The starting design is a 63-residue minibinder with three helices, modelled against an actin-like ATPase domain-containing protein from Fusarium.

Target sequence: MAEDLVVGIDVGMTGTGVAYRRKGRAEVSYLRWGIDMKDPKTPTRLYYNVHHQPPKLVGWGMEVPDDSTEHLKLKEGFKLDFGAVDADQVEVKRMYRDFLTCLFRELSTQRFTPALLGGKQFEETRVLFLFSVPALWDPAVVHDFTQLIRESGFEKEGLRSVRVTMTEPQAVAAYEICVPNLDYKFKVSELKP

Starting design: SLRILGANMTPDEIIEAAEEMLETGDYTDDDLTAMSIYLMVVIYAYPEKAKEAKKLRIKVLEQ

The binder's second helix lies across the target's strands, presenting Ile37, Tyr38, Met40, Val41 and Tyr44 to a largely nonpolar surface. Binder Asp30 forms a salt bridge with target Lys41, and binder Met9 pairs backbone to backbone with target Val28. All structures and binding outcomes here are computed, not measured. Each mutant is made from, and compared with, the best design so far, called the template.

## Mutant 1: I14R

Is predicted binding gained or reduced with I14R?

Result: Reduced. Ile14, in the binder's first helix, rests against target Val28. Arginine finds no lasting partner, and the binder sits differently, suggesting that this nonpolar contact helps position it. The template keeps Ile14.

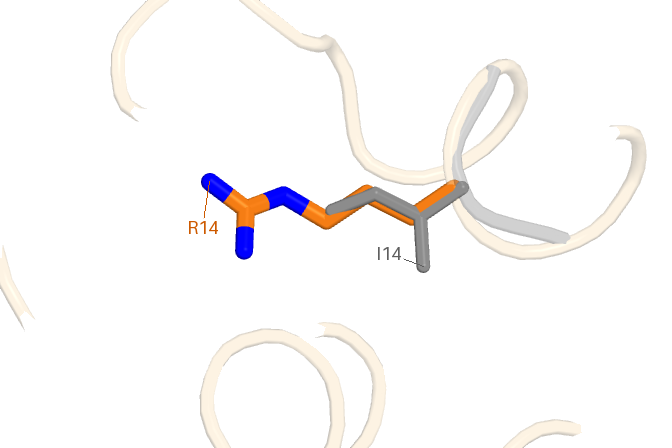
I14R, with the old binder overlaid on the new pose, shows the old side chain in gray and the new in orange, while target residues, blue elsewhere, are too distant to draw. Throughout, dashed lines are the polar contacts of just the one model drawn; some don't hold up in repeat predictions, and the text doesn't count them.

## Mutant 2: Y46E+E62S

Does Y46E+E62S favour modelled binding or disfavour it?

Result: Favours it. In a binder loop, Tyr46 leans on target Arg21 and hydrogen-bonds to the backbone of target Arg25 and Ala26. Glu46 trades these for a salt bridge with Arg21, to which binder Ala45 adds a backbone hydrogen bond. Position 62, in the third helix, has no stable contact either way, so the charge pair is the likelier cause, though this mutant cannot separate them. Both mutations enter the template.

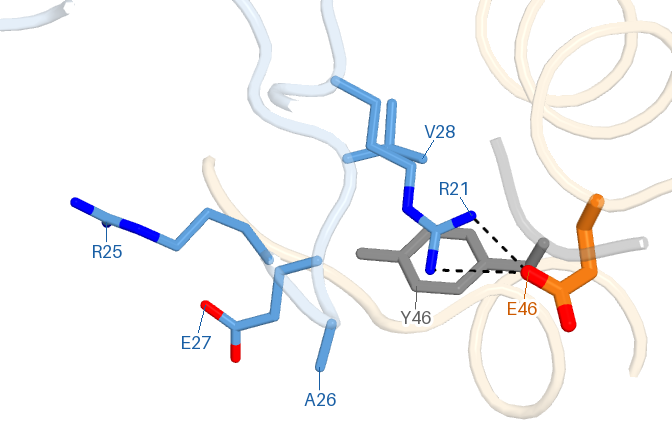
Y46E beside target Arg21, Arg25 and Ala26.

## Mutant 3: R57S

Relative to the template, is R57S predicted to be a tighter or a looser binder?

Result: Tighter. Arg57, in the binder's third helix, only grazes target Ser132, Thr165 and Met166, and serine makes no sustained contact. No new interaction explains the gain, though removing a bulky, unpaired charge may help. R57S is carried forward.

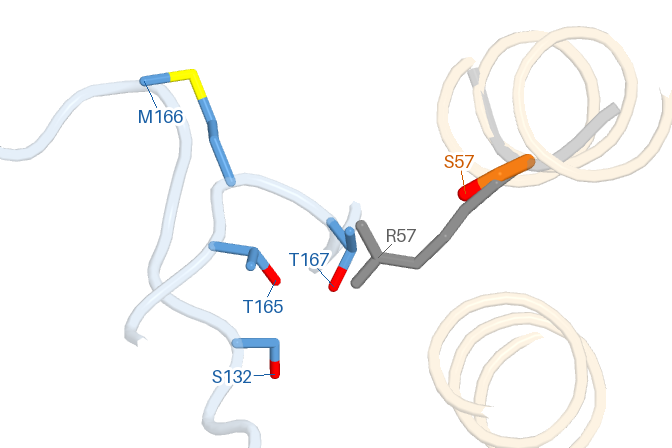
R57S near target Ser132, Thr165 and Met166.

## Mutant 4: I58R

If I58R were built, would it be expected to beat the template at binding?

Result: Probably not; they would be about even. Ile58, in the binder's third helix, has no regular target partner. Arginine brushes target Glu168, but the opposite charges form no salt bridge. The mutation is not kept.

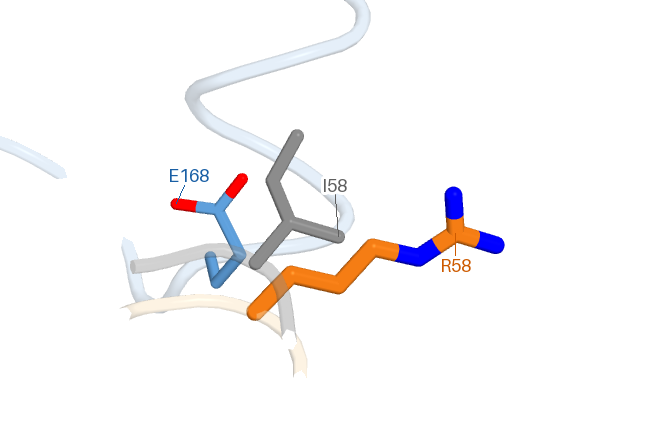
I58R with target Glu168.

## Mutant 5: I37M

Is computed binding gained or reduced with I37M?

Result: Reduced. Ile37, in the binder's second helix, covers target Gly8, Asp10, Gly17, Ala19 and Tyr30. Methionine also reaches target Ile9 and Val18, but contacts elsewhere rearrange: binder Asn8 moves its hydrogen bond from target Ser29 to the Tyr30 backbone, and binder Thr33 loses its packing against target Lys41. Branched isoleucine may fit better than a longer, flexible chain, and it stays.

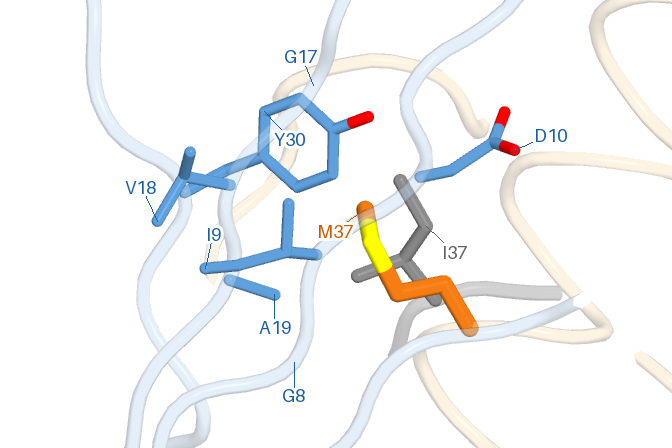
I37M over target Gly8, Ile9, Asp10, Gly17, Val18, Ala19 and Tyr30.

## Mutant 6: V41T+E46P

Does V41T+E46P favour predicted binding or disfavour it?

Result: Strongly disfavours it. In the template, Val41 sits against target Ala19 and Val28, while Glu46 pairs with target Arg21. The mutant cannot be placed reliably, so its contacts are unknown. Threonine brings a hydroxyl to a nonpolar site, and proline removes the charge and constrains the loop. Either could be responsible, and neither is kept.

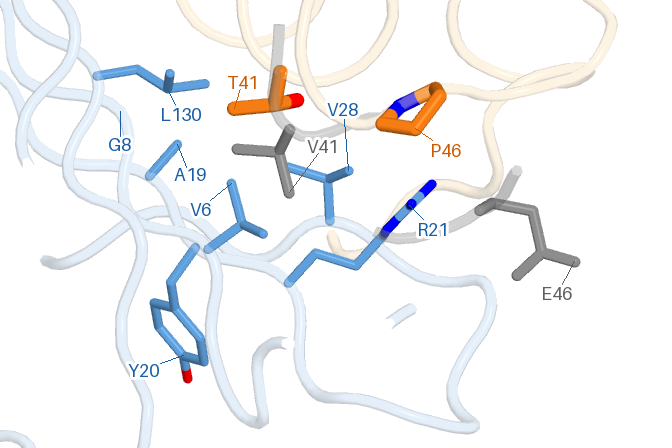
V41T+E46P with target Ala19, Arg21 and Val28.

## Mutant 7: A34T+A45L

Against the template, is A34T+A45L modelled as a tighter or a looser binder?

Result: Much looser. Both sites lie in the binder's second helix. Thr34 retains alanine's contact with target Tyr30 and adds a hydrogen bond to target Lys41. Leu45 still meets target Arg21 but loses alanine's backbone hydrogen bond to it and the contact with target Val6. Leucine may be too bulky here, although its effect is not isolated. Both alanines remain.

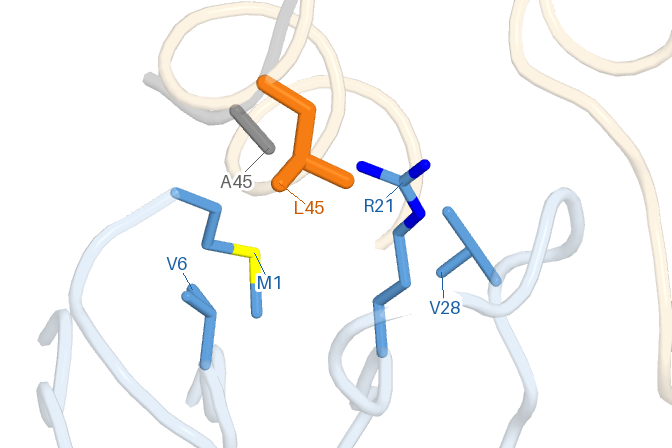
A45L near target Val6 and Arg21, with the old binder overlaid on the new pose.

## Mutant 8: Y38I+V41T

Assuming Y38I+V41T were built, would it be expected to outdo the template at binding?

Result: Probably not; it would fall far short. In the binder's second helix, Tyr38 lies against target Val28 and Tyr30, and Val41 against target Ala19 and Val28. No trustworthy arrangement emerges for the mutant. V41T also appears in mutant 6, which casts suspicion on it, but losing the aromatic ring could matter too. The template stands.

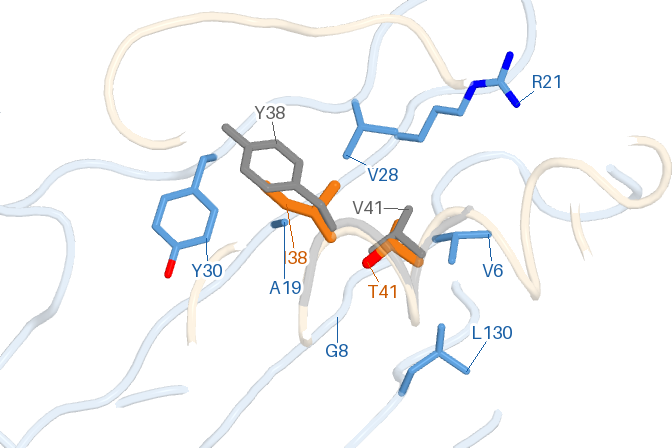
Y38I+V41T, overlaid on the template's pose, with target Ala19, Val28 and Tyr30.

## Mutant 9: M40H+L61V

Is modelled binding gained or reduced with M40H+L61V?

Result: Greatly reduced. Binder Met40 fits against target Gly8, Leu130 and Ser132. Histidine retains only Leu130 of these, meeting target Thr167 and hydrogen-bonding to Thr165 as the binder shifts. In the binder's third helix, Leu61 spans target Thr167, Glu168 and Pro169, whereas valine reaches just Thr167. Poorer nonpolar packing at either site could explain the loss, and both mutations are dropped.

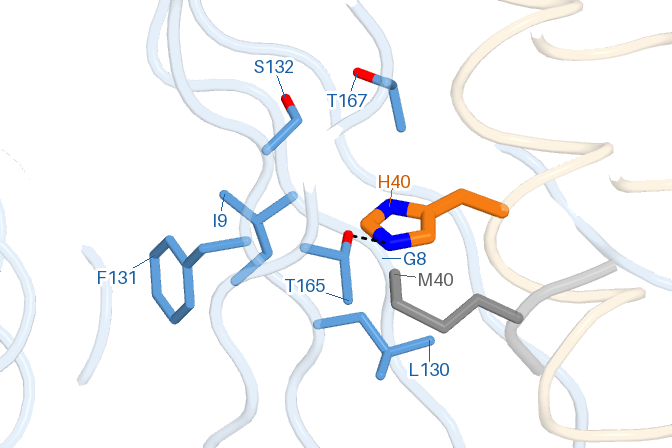
M40H among target Gly8, Leu130, Ser132, Thr165 and Thr167.

## Mutant 10: I37V+V41G

Does I37V+V41G favour computed binding or disfavour it?

Result: Heavily disfavours it. Binder Ile37 and Val41 together cover the strand surface around target Ala19. Both mutations remove nonpolar bulk, and glycine can also destabilise a helix. These explanations remain inferences, since the mutant has no dependable placement. Neither mutation is adopted.

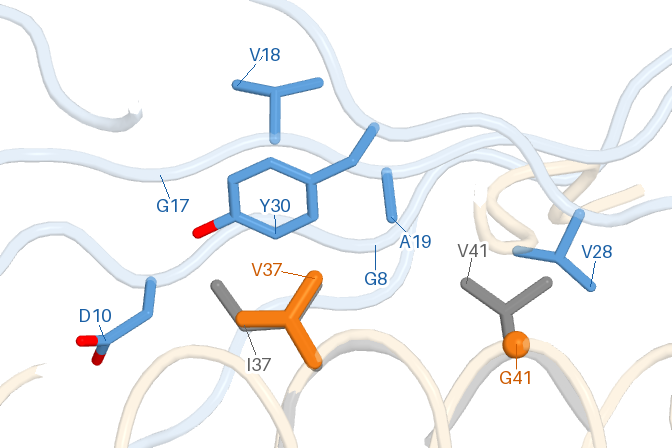
I37V+V41G, overlaid on the template's pose, with target Gly8, Ala19, Val28 and Tyr30.

## Mutant 11: A7L

Relative to the template, is A7L predicted to bind more tightly or more loosely?

Result: Neither; predicted affinity is about the same. Ala7, in the binder's opening loop, skims target Val28 and Tyr30, and leucine adds only a glancing contact with target Arg32. A backbone hydrogen bond to Arg32 passes from binder Leu5 to Gly6. The extra bulk seems to find little to hold, and A7L is left out.

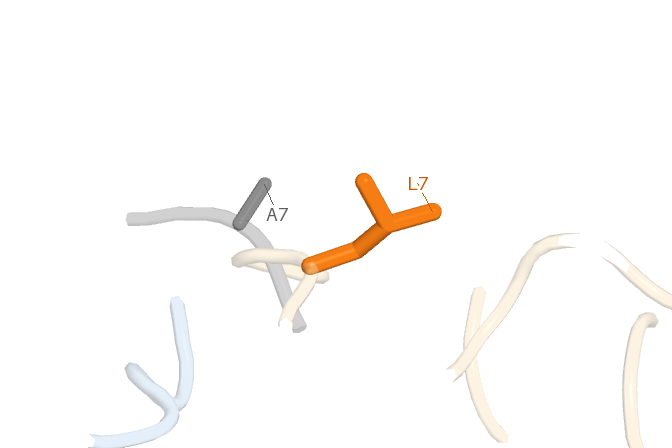
A7L, with no target residue near enough to draw.

## Mutant 12: A7D

If A7D were built, would it be expected to beat the template at binding?

Result: Most likely, yes, by a wide margin. Where alanine makes only light contact, binder Asp7 lies against target Arg32, forms a salt bridge with it, and pairs backbone to backbone with target Tyr30. Binder Leu2 also settles onto target Tyr30, Arg32 and Pro40, although binder Leu5 loses its hydrogen bond to Arg32. Since leucine at position 7 changes little, charge pairing plausibly anchors the loop. A7D joins the template.

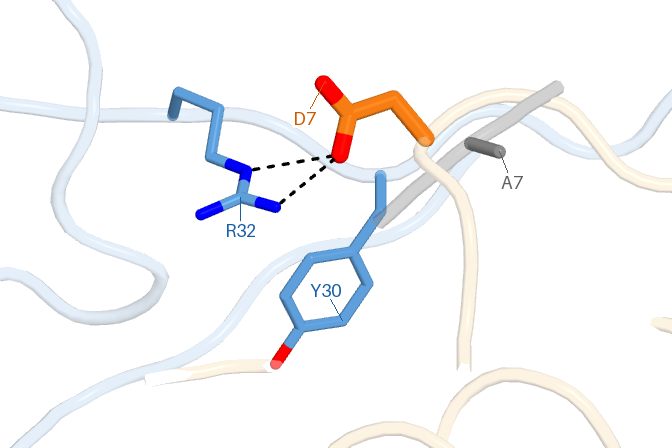
A7D with target Tyr30 and Arg32.

## Mutant 13: T33F+V41Y

Is predicted binding gained or reduced with T33F+V41Y?

Result: Sharply reduced. In the binder's second helix, Phe33 gives up threonine's hydrogen bond to target Lys41 and spreads onto target Gly15, Thr16 and Gly17. Binder Tyr41 loses valine's contact with target Ala19 and reaches target Val6, Tyr20 and Arg21. The binder shifts, and its Asp30 salt bridge breaks. One or both rings probably push the helix out of place, and the template is unchanged.

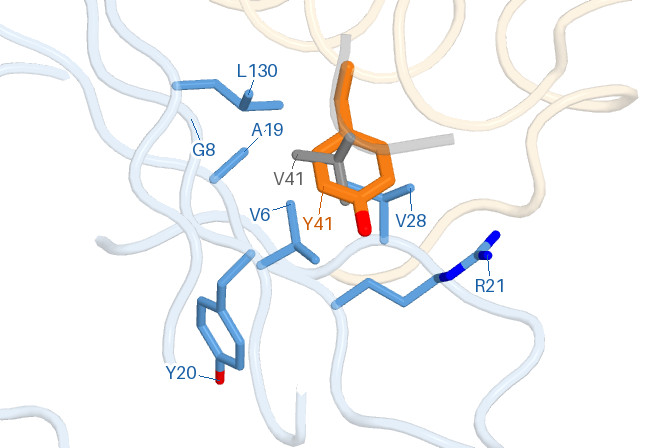
V41Y among target Val6, Ala19, Tyr20, Arg21 and Val28.

## Mutant 14: S62E

Does S62E favour modelled binding or disfavour it?

Result: Neither, it seems. Ser62, in the binder's third helix, lightly touches target Gln170 and Ala171, while the restored glutamate holds no contact. This neutral reversal supports Y46E as the source of the gain in mutant 2. Ser62 stays.

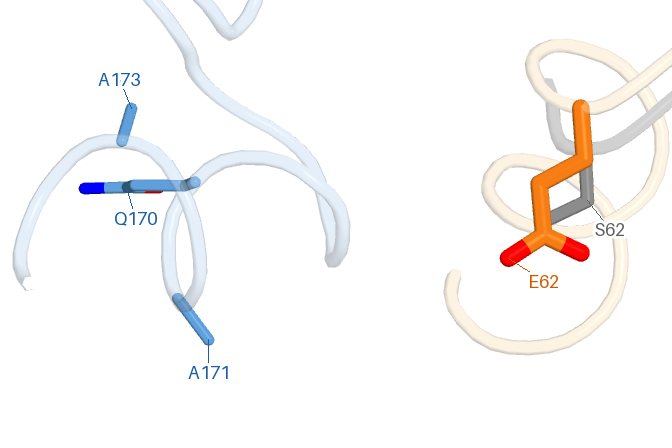
S62E near target Gln170, Ala171 and Ala173.

## Mutant 15: T10N

Compared with the template, is T10N computed to be a tighter or a looser binder?

Result: Neither; modelled affinity roughly matches. In the binder's opening loop, Thr10 and its replacement both rest on target Ala26, so either small polar side chain appears to serve. The template retains threonine.

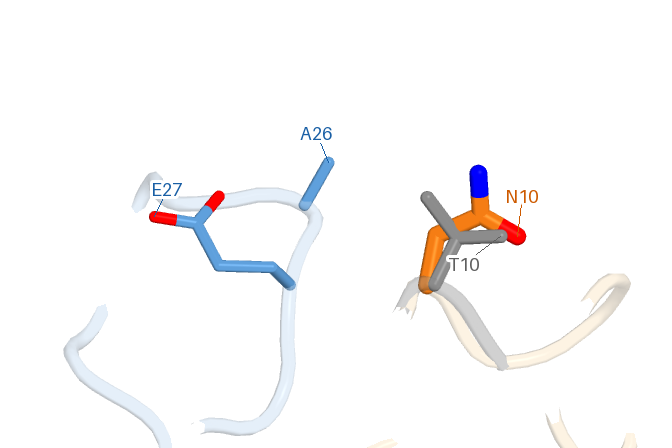
T10N beside target Ala26 and Glu27.

## What this target wants

The best design carries A7D+Y46E+R57S+E62S. It is predicted to bind far better than the starting design, with a confidently modelled interface.

Final design: SLRILGDNMTPDEIIEAAEEMLETGDYTDDDLTAMSIYLMVVIYAEPEKAKEAKKLSIKVLSQ

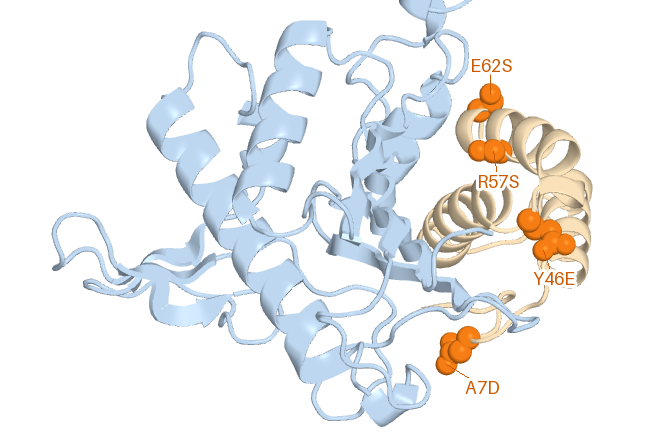
The final complex, with the target pale blue, the binder pale orange and the side chains changed by A7D+Y46E+R57S+E62S as orange spheres.

The predictions favour a closely fitted nonpolar face on the binder's second helix: branched Ile37 and Val41 around target Ala19, flexible Met40 and aromatic Tyr44 by target Leu130, aromatic Tyr38 against target Val28 and Tyr30, and small alanines at 34 and 45. Binder Ile14 and Leu61 add nonpolar support. Around this core, they favour acidic side chains facing the target's basic ones: binder Asp7 with target Arg32, binder Asp30 with target Lys41, and binder Glu46 with target Arg21.

They disfavour arginine at binder positions 14 and 57 and methionine at 37. Every mutant that makes Val41 smaller, larger or more polar fares far worse, although each carries a second mutation. The substitutions tried at peripheral positions 10, 58 and 62 make little predicted difference.